Researcher: The target is ADP-ribosylation factor-like protein 1.

Target sequence: MGGFFSSIFSSLFGTREMRILILGLDGAGKTTILYRLQVGEVVTTIPTIGFNVETVTYKNLKFQVWDLGGQTSIRPYWRCYYSNTDAVIYVVDSCDRDRIGISKSELVAMLEEEELRKAILVVFANKQDMEQAMTSSEMANSLGLPALKDRKWQIFKTSATKGTGLDEAMEWLVETLKSRQ

Starting binder sequence: GEKERKKEVLIKYYEELLEILLKYRGKSDEESVLKLVDEAIEIQKKYRERYPKWANLLQDFGTALVKVYKIENGENLEEKAEEVYKEFLEEIDQ

Backbone model:
Amino acid sequence: MGGFFSSIFSSLFGTREMRILILGLDGAGKTTILYRLQVGEVVTTIPTIGFNVETVTYKNLKFQVWDLGGQTSIRPYWRCYYSNTDAVIYVVDSCDRDRIGISKSELVAMLEEEELRKAILVVFANKQDMEQAMTSSEMANSLGLPALKDRKWQIFKTSATKGTGLDEAMEWLVETLKSRQ
Amino acid sequence: GEKERKKEVLIKYYEELLEILLKYRGKSDEESVLKLVDEAIEIQKKYRERYPKWANLLQDFGTALVKVYKIENGENLEEKAEEVYKEFLEEIDQ
Repeated sequence: MGGFFSSIFSSLFGTREMRILILGLDGAGKTTILYRLQVGEVVTTIPTIGFNVETVTYKNLKFQVWDLGGQTSIRPYWRCYYSNTDAVIYVVDSCDRDRIGISKSELVAMLEEEELRKAILVVFANKQDMEQAMTSSEMANSLGLPALKDRKWQIFKTSATKGTGLDEAMEWLVETLKSRQ
Repeated sequence: GEKERKKEVLIKYYEELLEILLKYRGKSDEESVLKLVDEAIEIQKKYRERYPKWANLLQDFGTALVKVYKIENGENLEEKAEEVYKEFLEEIDQ
């Protein structure tokens, strides 16, 4: 079961090292997405105490994943991971209307960090296979995406459990990263 | 070779980062942690700009050391930081 997405990522191989964060609230589907990418073995880097960061390294690409929210005392440490980041995949549960405001607040706070000013933003409106899912337009408005300035961004409908939408989203991400070289 | 060069760079980088961690030792208030992180990020950027082909190694090591401070910022800070440093040296050898 090799790198299913490796053909999509292949145009980035041989370039400089690239770092991609996969972020969002707990339960949004980040870990399932990471496994669906099948680009390498998931390892927690050392040390693992505090907040957990799951990492996949594949050729010159590094994916790092953690839950947003939680204790305010750990948030200053997140900035170390923001530095040198090329793209953020922001995963949101399209059915979680109760926490969409929290997802917006976390997104806004993250994007105001200096270390992320130049990062590409890709939003996964995840769990779109469910009947109660918000539309991508509703999600974009609830997250404040149309108001973003000087930020390259896109939103995609995804279902990590069914594997739909991920190829389109990753193709856009790769093409966008490639064009910024 | 390249492994030896990576190790030479890593030890210098470690020494600069450790100096920052020790400067703040024992402090857990938000202001002190923000300053520690600011200073650590500046050292990380300096090394990534100087050695761009190793940017991921340098980023990973820098974040691991700052994370050590979160776990242990007191009397055992230097010991825990050295454990992380030795682990990264071993990864370079592989």

All structures and binding outcomes here are computed rather than measured.

Is a binder mutant carrying I41Y and K70V predicted to lose affinity?

Modeller: Yes, heavily. In the parent sequence, I41 on helix 2 rests against the target's R79 and E115, and K70 on helix 3 against its Y77. The mutant has no reliable modelled pose. Tyrosine may be too bulky or valine too short, but the effects cannot be separated. We keep neither.

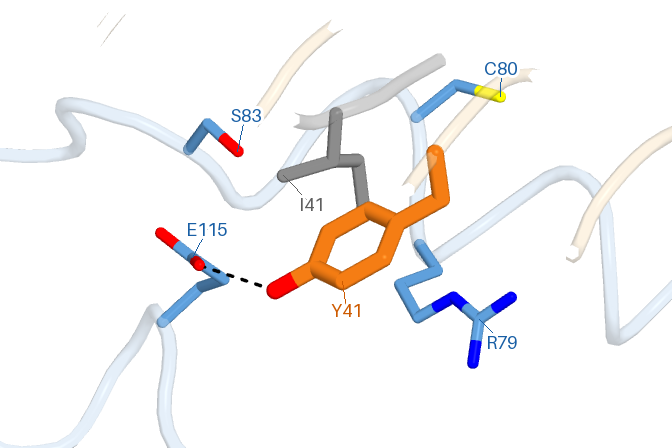
I41Y near target R79, C80, S83 and E115, with the old side chain gray, the new one orange and target residues blue. In every panel, a dashed line is a polar contact in that particular model; the text goes by what most predictions agree on, which may be fewer bonds.

Researcher: Briefly: V33I and predicted binding?

Modeller: It improves. Isoleucine on helix 2 meets the same target residues as valine, P76 and Y77, and its extra carbon probably fits more snugly against their rings. Binder K45 also gains a salt bridge to target E115. This mutant becomes the parent sequence.

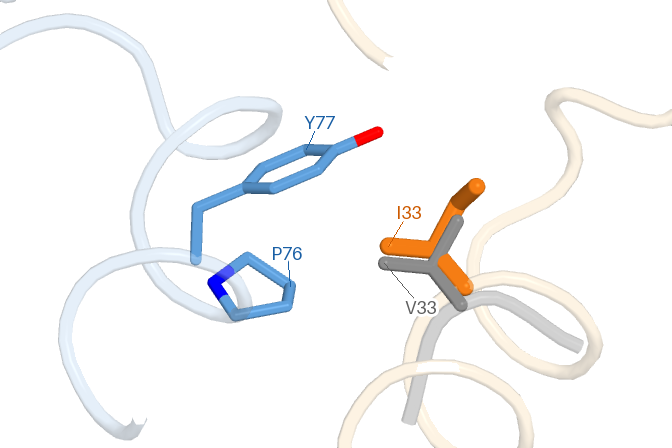
V33I beside target P76 and Y77.

Researcher: Does modelled binding survive R48K with D60F intact?

Modeller: No, it weakens drastically, with no dependable pose. In the parent sequence, R48 on helix 2 hydrogen-bonds to target S83 and touches N84, while D60 on helix 3 forms salt bridges with target R19 and K62. Phenylalanine cannot pair with those charges, and lysine has fewer hydrogen-bonding options than arginine. Either could matter, and both are dropped.

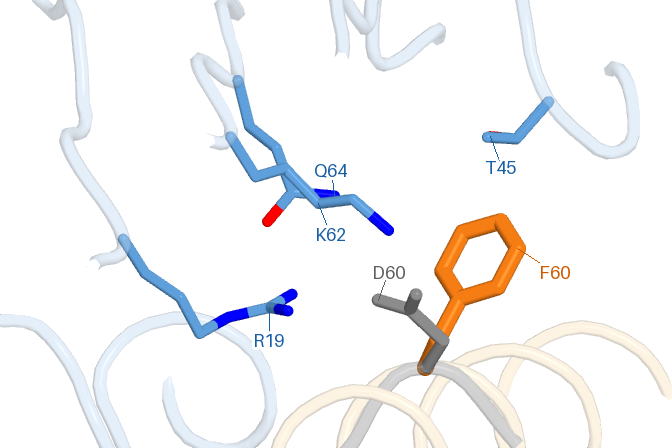
D60F laid onto the parent sequence's pose, near target R19, T45, K62 and Q64.

Researcher: Up, down or flat: how is K70I expected to affect binding?

Modeller: Up. Lysine lay against target Y77, whereas isoleucine reaches both Y77 and F51. Binder V37 and Y69 also gain contact with Y77. This aromatic patch seems to suit a branched hydrocarbon better than a flexible, charged side chain. K70I joins the parent sequence.

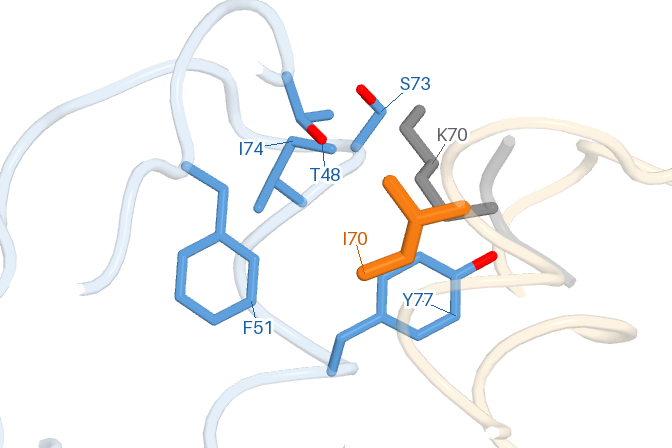
K70I among target T48, F51, S73, I74 and Y77.

Researcher: Does the Q44M mutant lose predicted affinity?

Modeller: No, it gains. Glutamine on helix 2 only grazes target C80 and S83, and methionine only grazes C80, so the contacts do not explain it. A nonpolar side chain may simply be more comfortable beside cysteine. We carry Q44M forward.

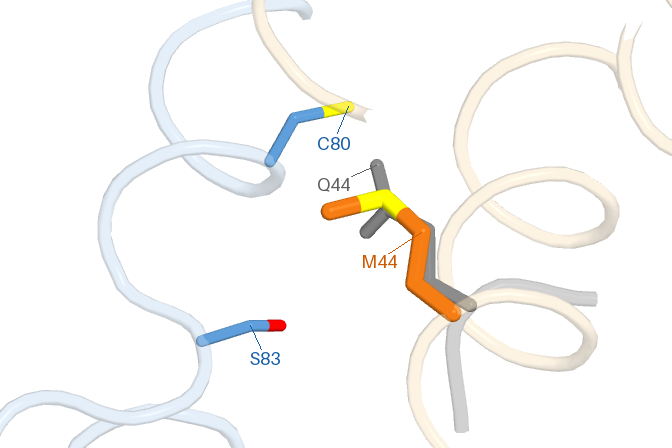
Q44M near target C80 and S83.

Researcher: What does I41V do to computed binding?

Modeller: It has essentially no effect. Isoleucine touches target R79, C80 and E115, and the shorter valine keeps C80 and E115. The contact with R79 appears dispensable, but nothing is gained, so I41 stays.

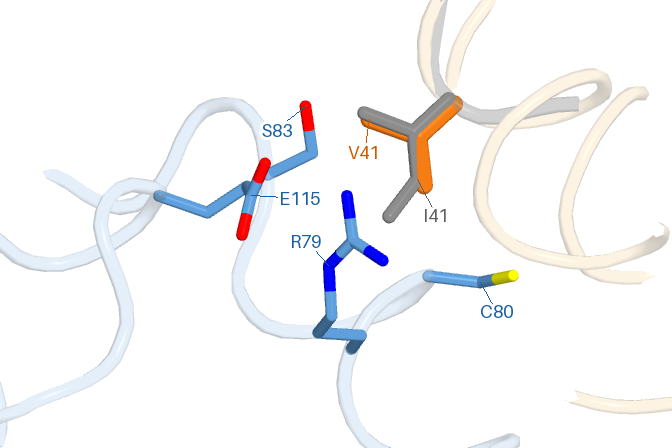
I41V with target R79, C80, S83 and E115.

Researcher: Does predicted binding hold up under I33Y with N56Q?

Modeller: No, it falls sharply, and no trustworthy pose emerges. In the parent sequence, I33 sits on target P76 and Y77, and N56 on helix 3 hydrogen-bonds to target E17, R19 and N84. Both replacements are larger, so crowding is plausible, though neither can be singled out. We discard both.

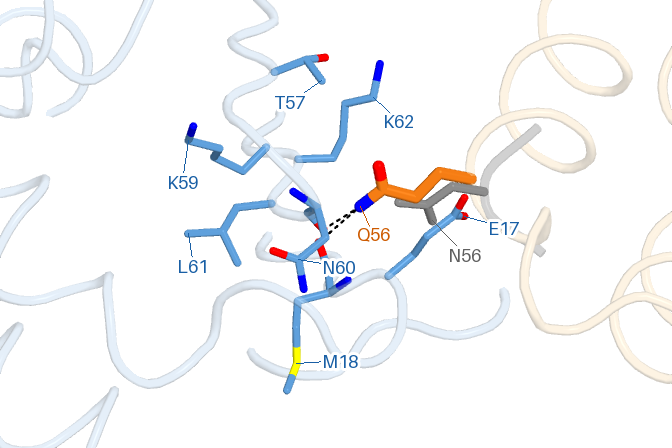
N56Q near target E17, M18, T57, K59, N60, L61 and K62.

Researcher: Up, down or flat for D38E with L57M, as modelled?

Modeller: Far down. On helix 2, glutamate keeps aspartate's salt bridge to target R79. On helix 3, leucine brushes target E17, while methionine has no stable contact. Elsewhere, binder I33 and V37 lose target Y77, and V37 trades R79 for P76, although binder T63 gains packing and a backbone hydrogen bond with Y77. The helices may have shifted, through either replacement. Neither is kept.

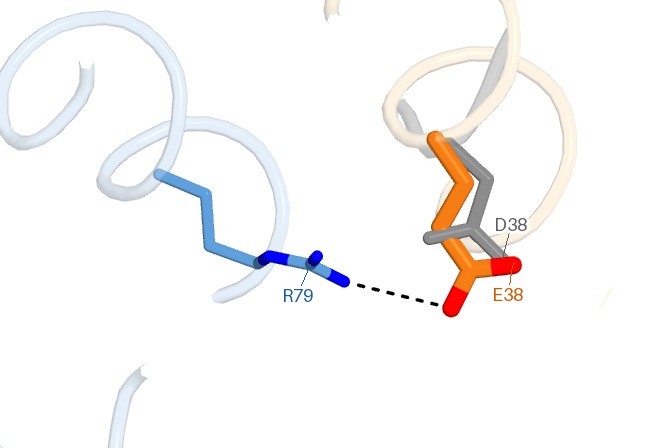
D38E beside target R79.

Researcher: Is Q59N expected to cost affinity?

Modeller: Yes, a great deal. Glutamine on helix 3 lies against target R19, S83 and N84 and hydrogen-bonds to the backbone of C80 and S83. Asparagine has the same amide but is a carbon shorter, and it scarcely reaches them. Binder I33 and V37 also lose target Y77, and binder D60 comes close to the like-charged target E17. Reach seems to matter, and Q59 stays.

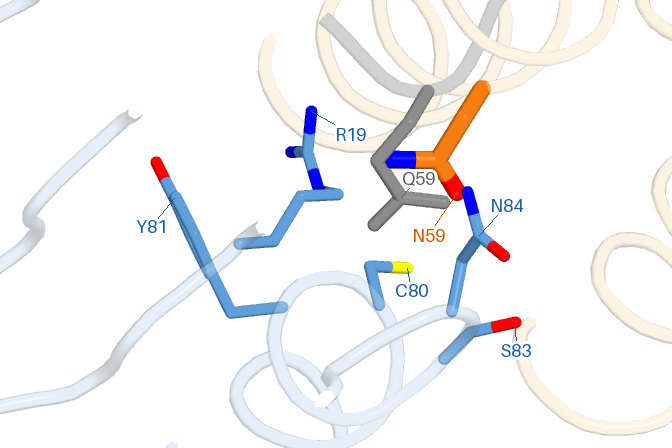
Q59N among target R19, C80, Y81, S83 and N84.

Researcher: Briefly: Q59R and predicted binding?

Modeller: It is severely impaired, with no credible pose. Arginine has ample reach, but it would put a bulky positive group beside target R19, where glutamine's neutral amide bonds to the nearby backbone. Together with Q59N, this suggests the site needs both the right length and the right chemistry. We retain glutamine.

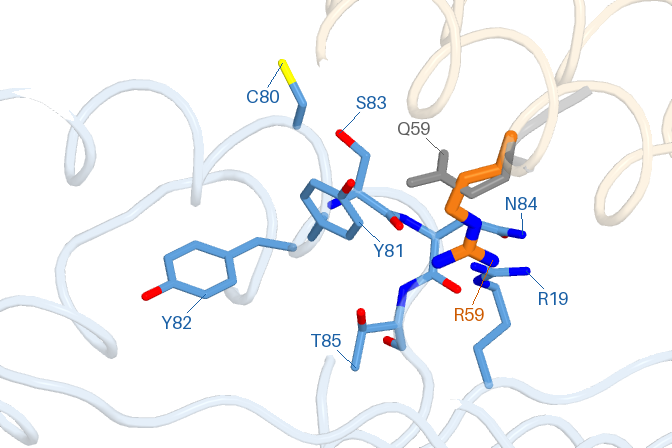
Q59R laid onto the parent sequence's pose, near target R19, C80, Y81, Y82, S83, N84 and T85.

Researcher: Does computed binding come through D60I intact?

Modeller: No, it weakens greatly. Isoleucine touches target K62 and Q64 but gives up aspartate's salt bridges to R19 and K62. Binder N56 also loses its side-chain hydrogen bonds to target E17 and R19. Binder K45 picks up a salt bridge to target E115, but that and the nonpolar contact apparently cannot replace the lost polar network. D60 remains.

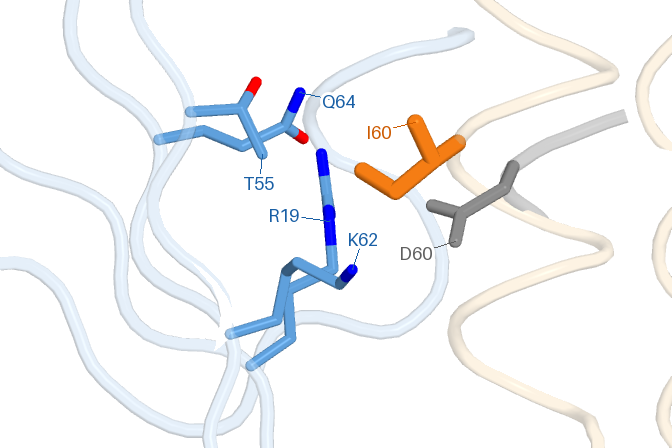
D60I near target R19, T55, K62 and Q64.

Researcher: Which way does the prediction go for N56S with T63P?

Modeller: Up. Serine keeps a hydrogen bond to target E17 but gives up asparagine's links to R19 and N84. Proline, on helix 3, sits against target C80 and Y81 as threonine did. Binder V37, M44 and K67 gain packing on target P76, C80 and Y81, respectively. Proline often disrupts helices, but here its nonpolar ring may suit the surface or adjust the helix usefully. Credit belongs to the pair, and both enter the parent sequence.

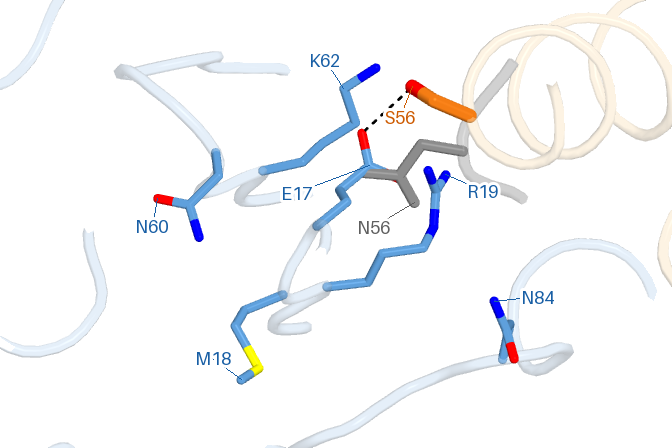
N56S near target E17, M18, R19, N60, K62 and N84.

Researcher: In this new parent sequence, does I41V lose predicted affinity?

Modeller: No, affinity is about preserved. Isoleucine touches target R79 and C80, while valine touches C80 and E115. Binder I70 gains target I74, and binder V84 loses target I46. These exchanges may roughly cancel, and we again keep I41.

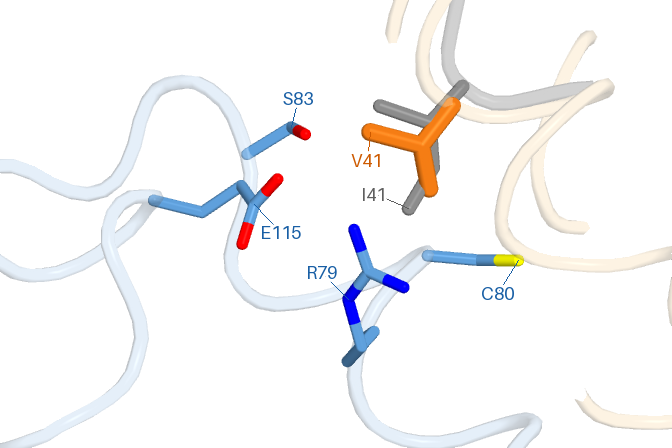
I41V in the updated binder, with target R79, C80, S83 and E115.

Researcher: Briefly: Y69F and modelled binding?

Modeller: No appreciable effect. Either ring on helix 3 rests against target Y77, which suggests that the hydroxyl contributes little. The parent sequence keeps Y69.

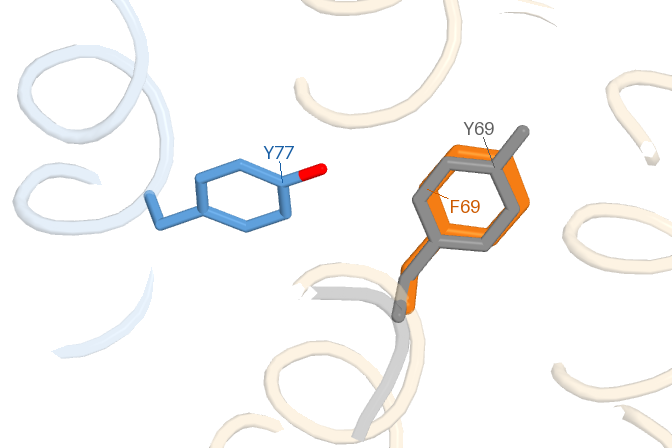
Y69F beside target Y77.

Researcher: Is binding expected to survive K45R?

Modeller: Yes, about intact. Lysine and arginine both form a salt bridge from helix 2 to target E115, so the charge probably matters more than the group carrying it. K45 stays.

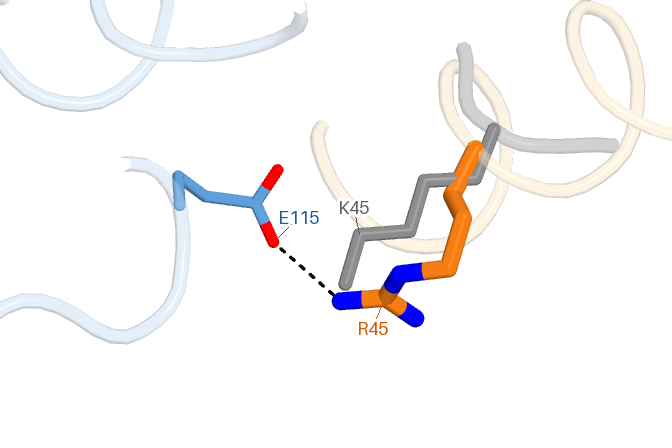
K45R beside target E115.

Researcher: Up, down or flat for predicted binding with D60A?

Modeller: Steeply down. Alanine loses the salt bridges to target R19 and K62 and hardly reaches K62 at all. Binder V37 loses target C80, while binder I71 gains target T48. Since small alanine suffers as larger isoleucine does, the missing negative charge is a likelier cause than crowding. We keep D60.

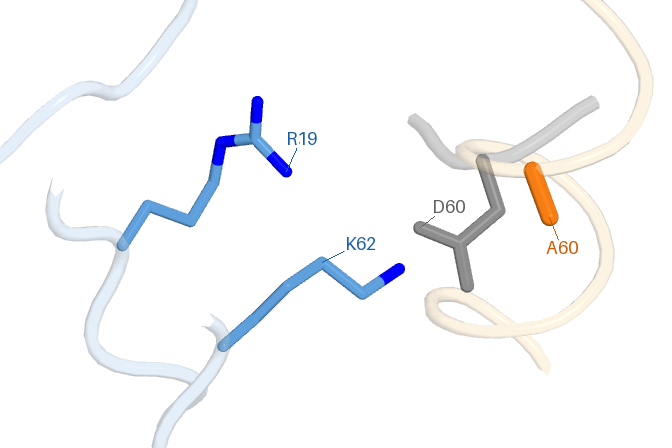
D60A near target R19 and K62.

Researcher: Which design is best overall?

Modeller: The one carrying V33I, Q44M, N56S, T63P and K70I. It is predicted to bind far better than the starting design, with a confidently modelled interface.

Final binder sequence: GEKERKKEVLIKYYEELLEILLKYRGKSDEESILKLVDEAIEIMKKYRERYPKWASLLQDFGPALVKVYIIENGENLEEKAEEVYKEFLEEIDQ

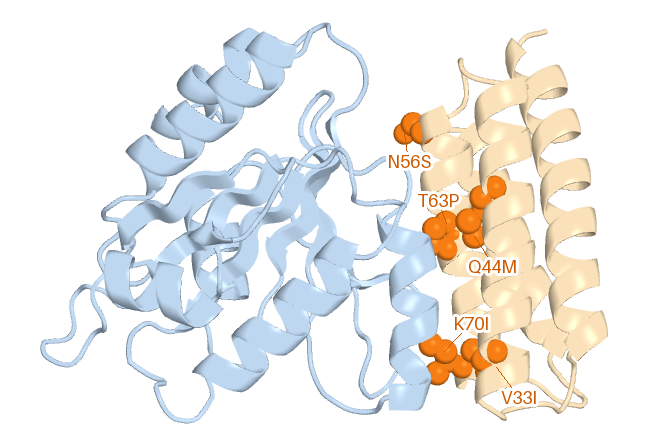
The final complex, with the target pale blue, the binder pale orange and side chains that differ from the start as orange spheres.

Researcher: What does this target want from a binder?

Modeller: The predictions favor nonpolar cover from helices 2 and 3 over the target's F51, P76, Y77, C80 and Y81. That means isoleucine at binder positions 33 and 70, methionine at 44, isoleucine or valine at 41, and tyrosine or phenylalanine at 69, alongside V37 and V66. Proline at 63 is favored together with serine at 56.

Around that patch, they favor matched polar groups: binder D60 facing target R19 and K62, glutamine at 59 beside target R19 and N84, and lysine or arginine at 45 facing target E115. The final model also pairs binder D38 with target R79 and hydrogen-bonds binder K67 to target T48 and the nearby backbone.

They argue against nonpolar residues at binder position 60 and against asparagine or arginine at 59. Tyrosine at 33 or 41 and the conservative-looking D38E also call for caution, though each appears only alongside another replacement.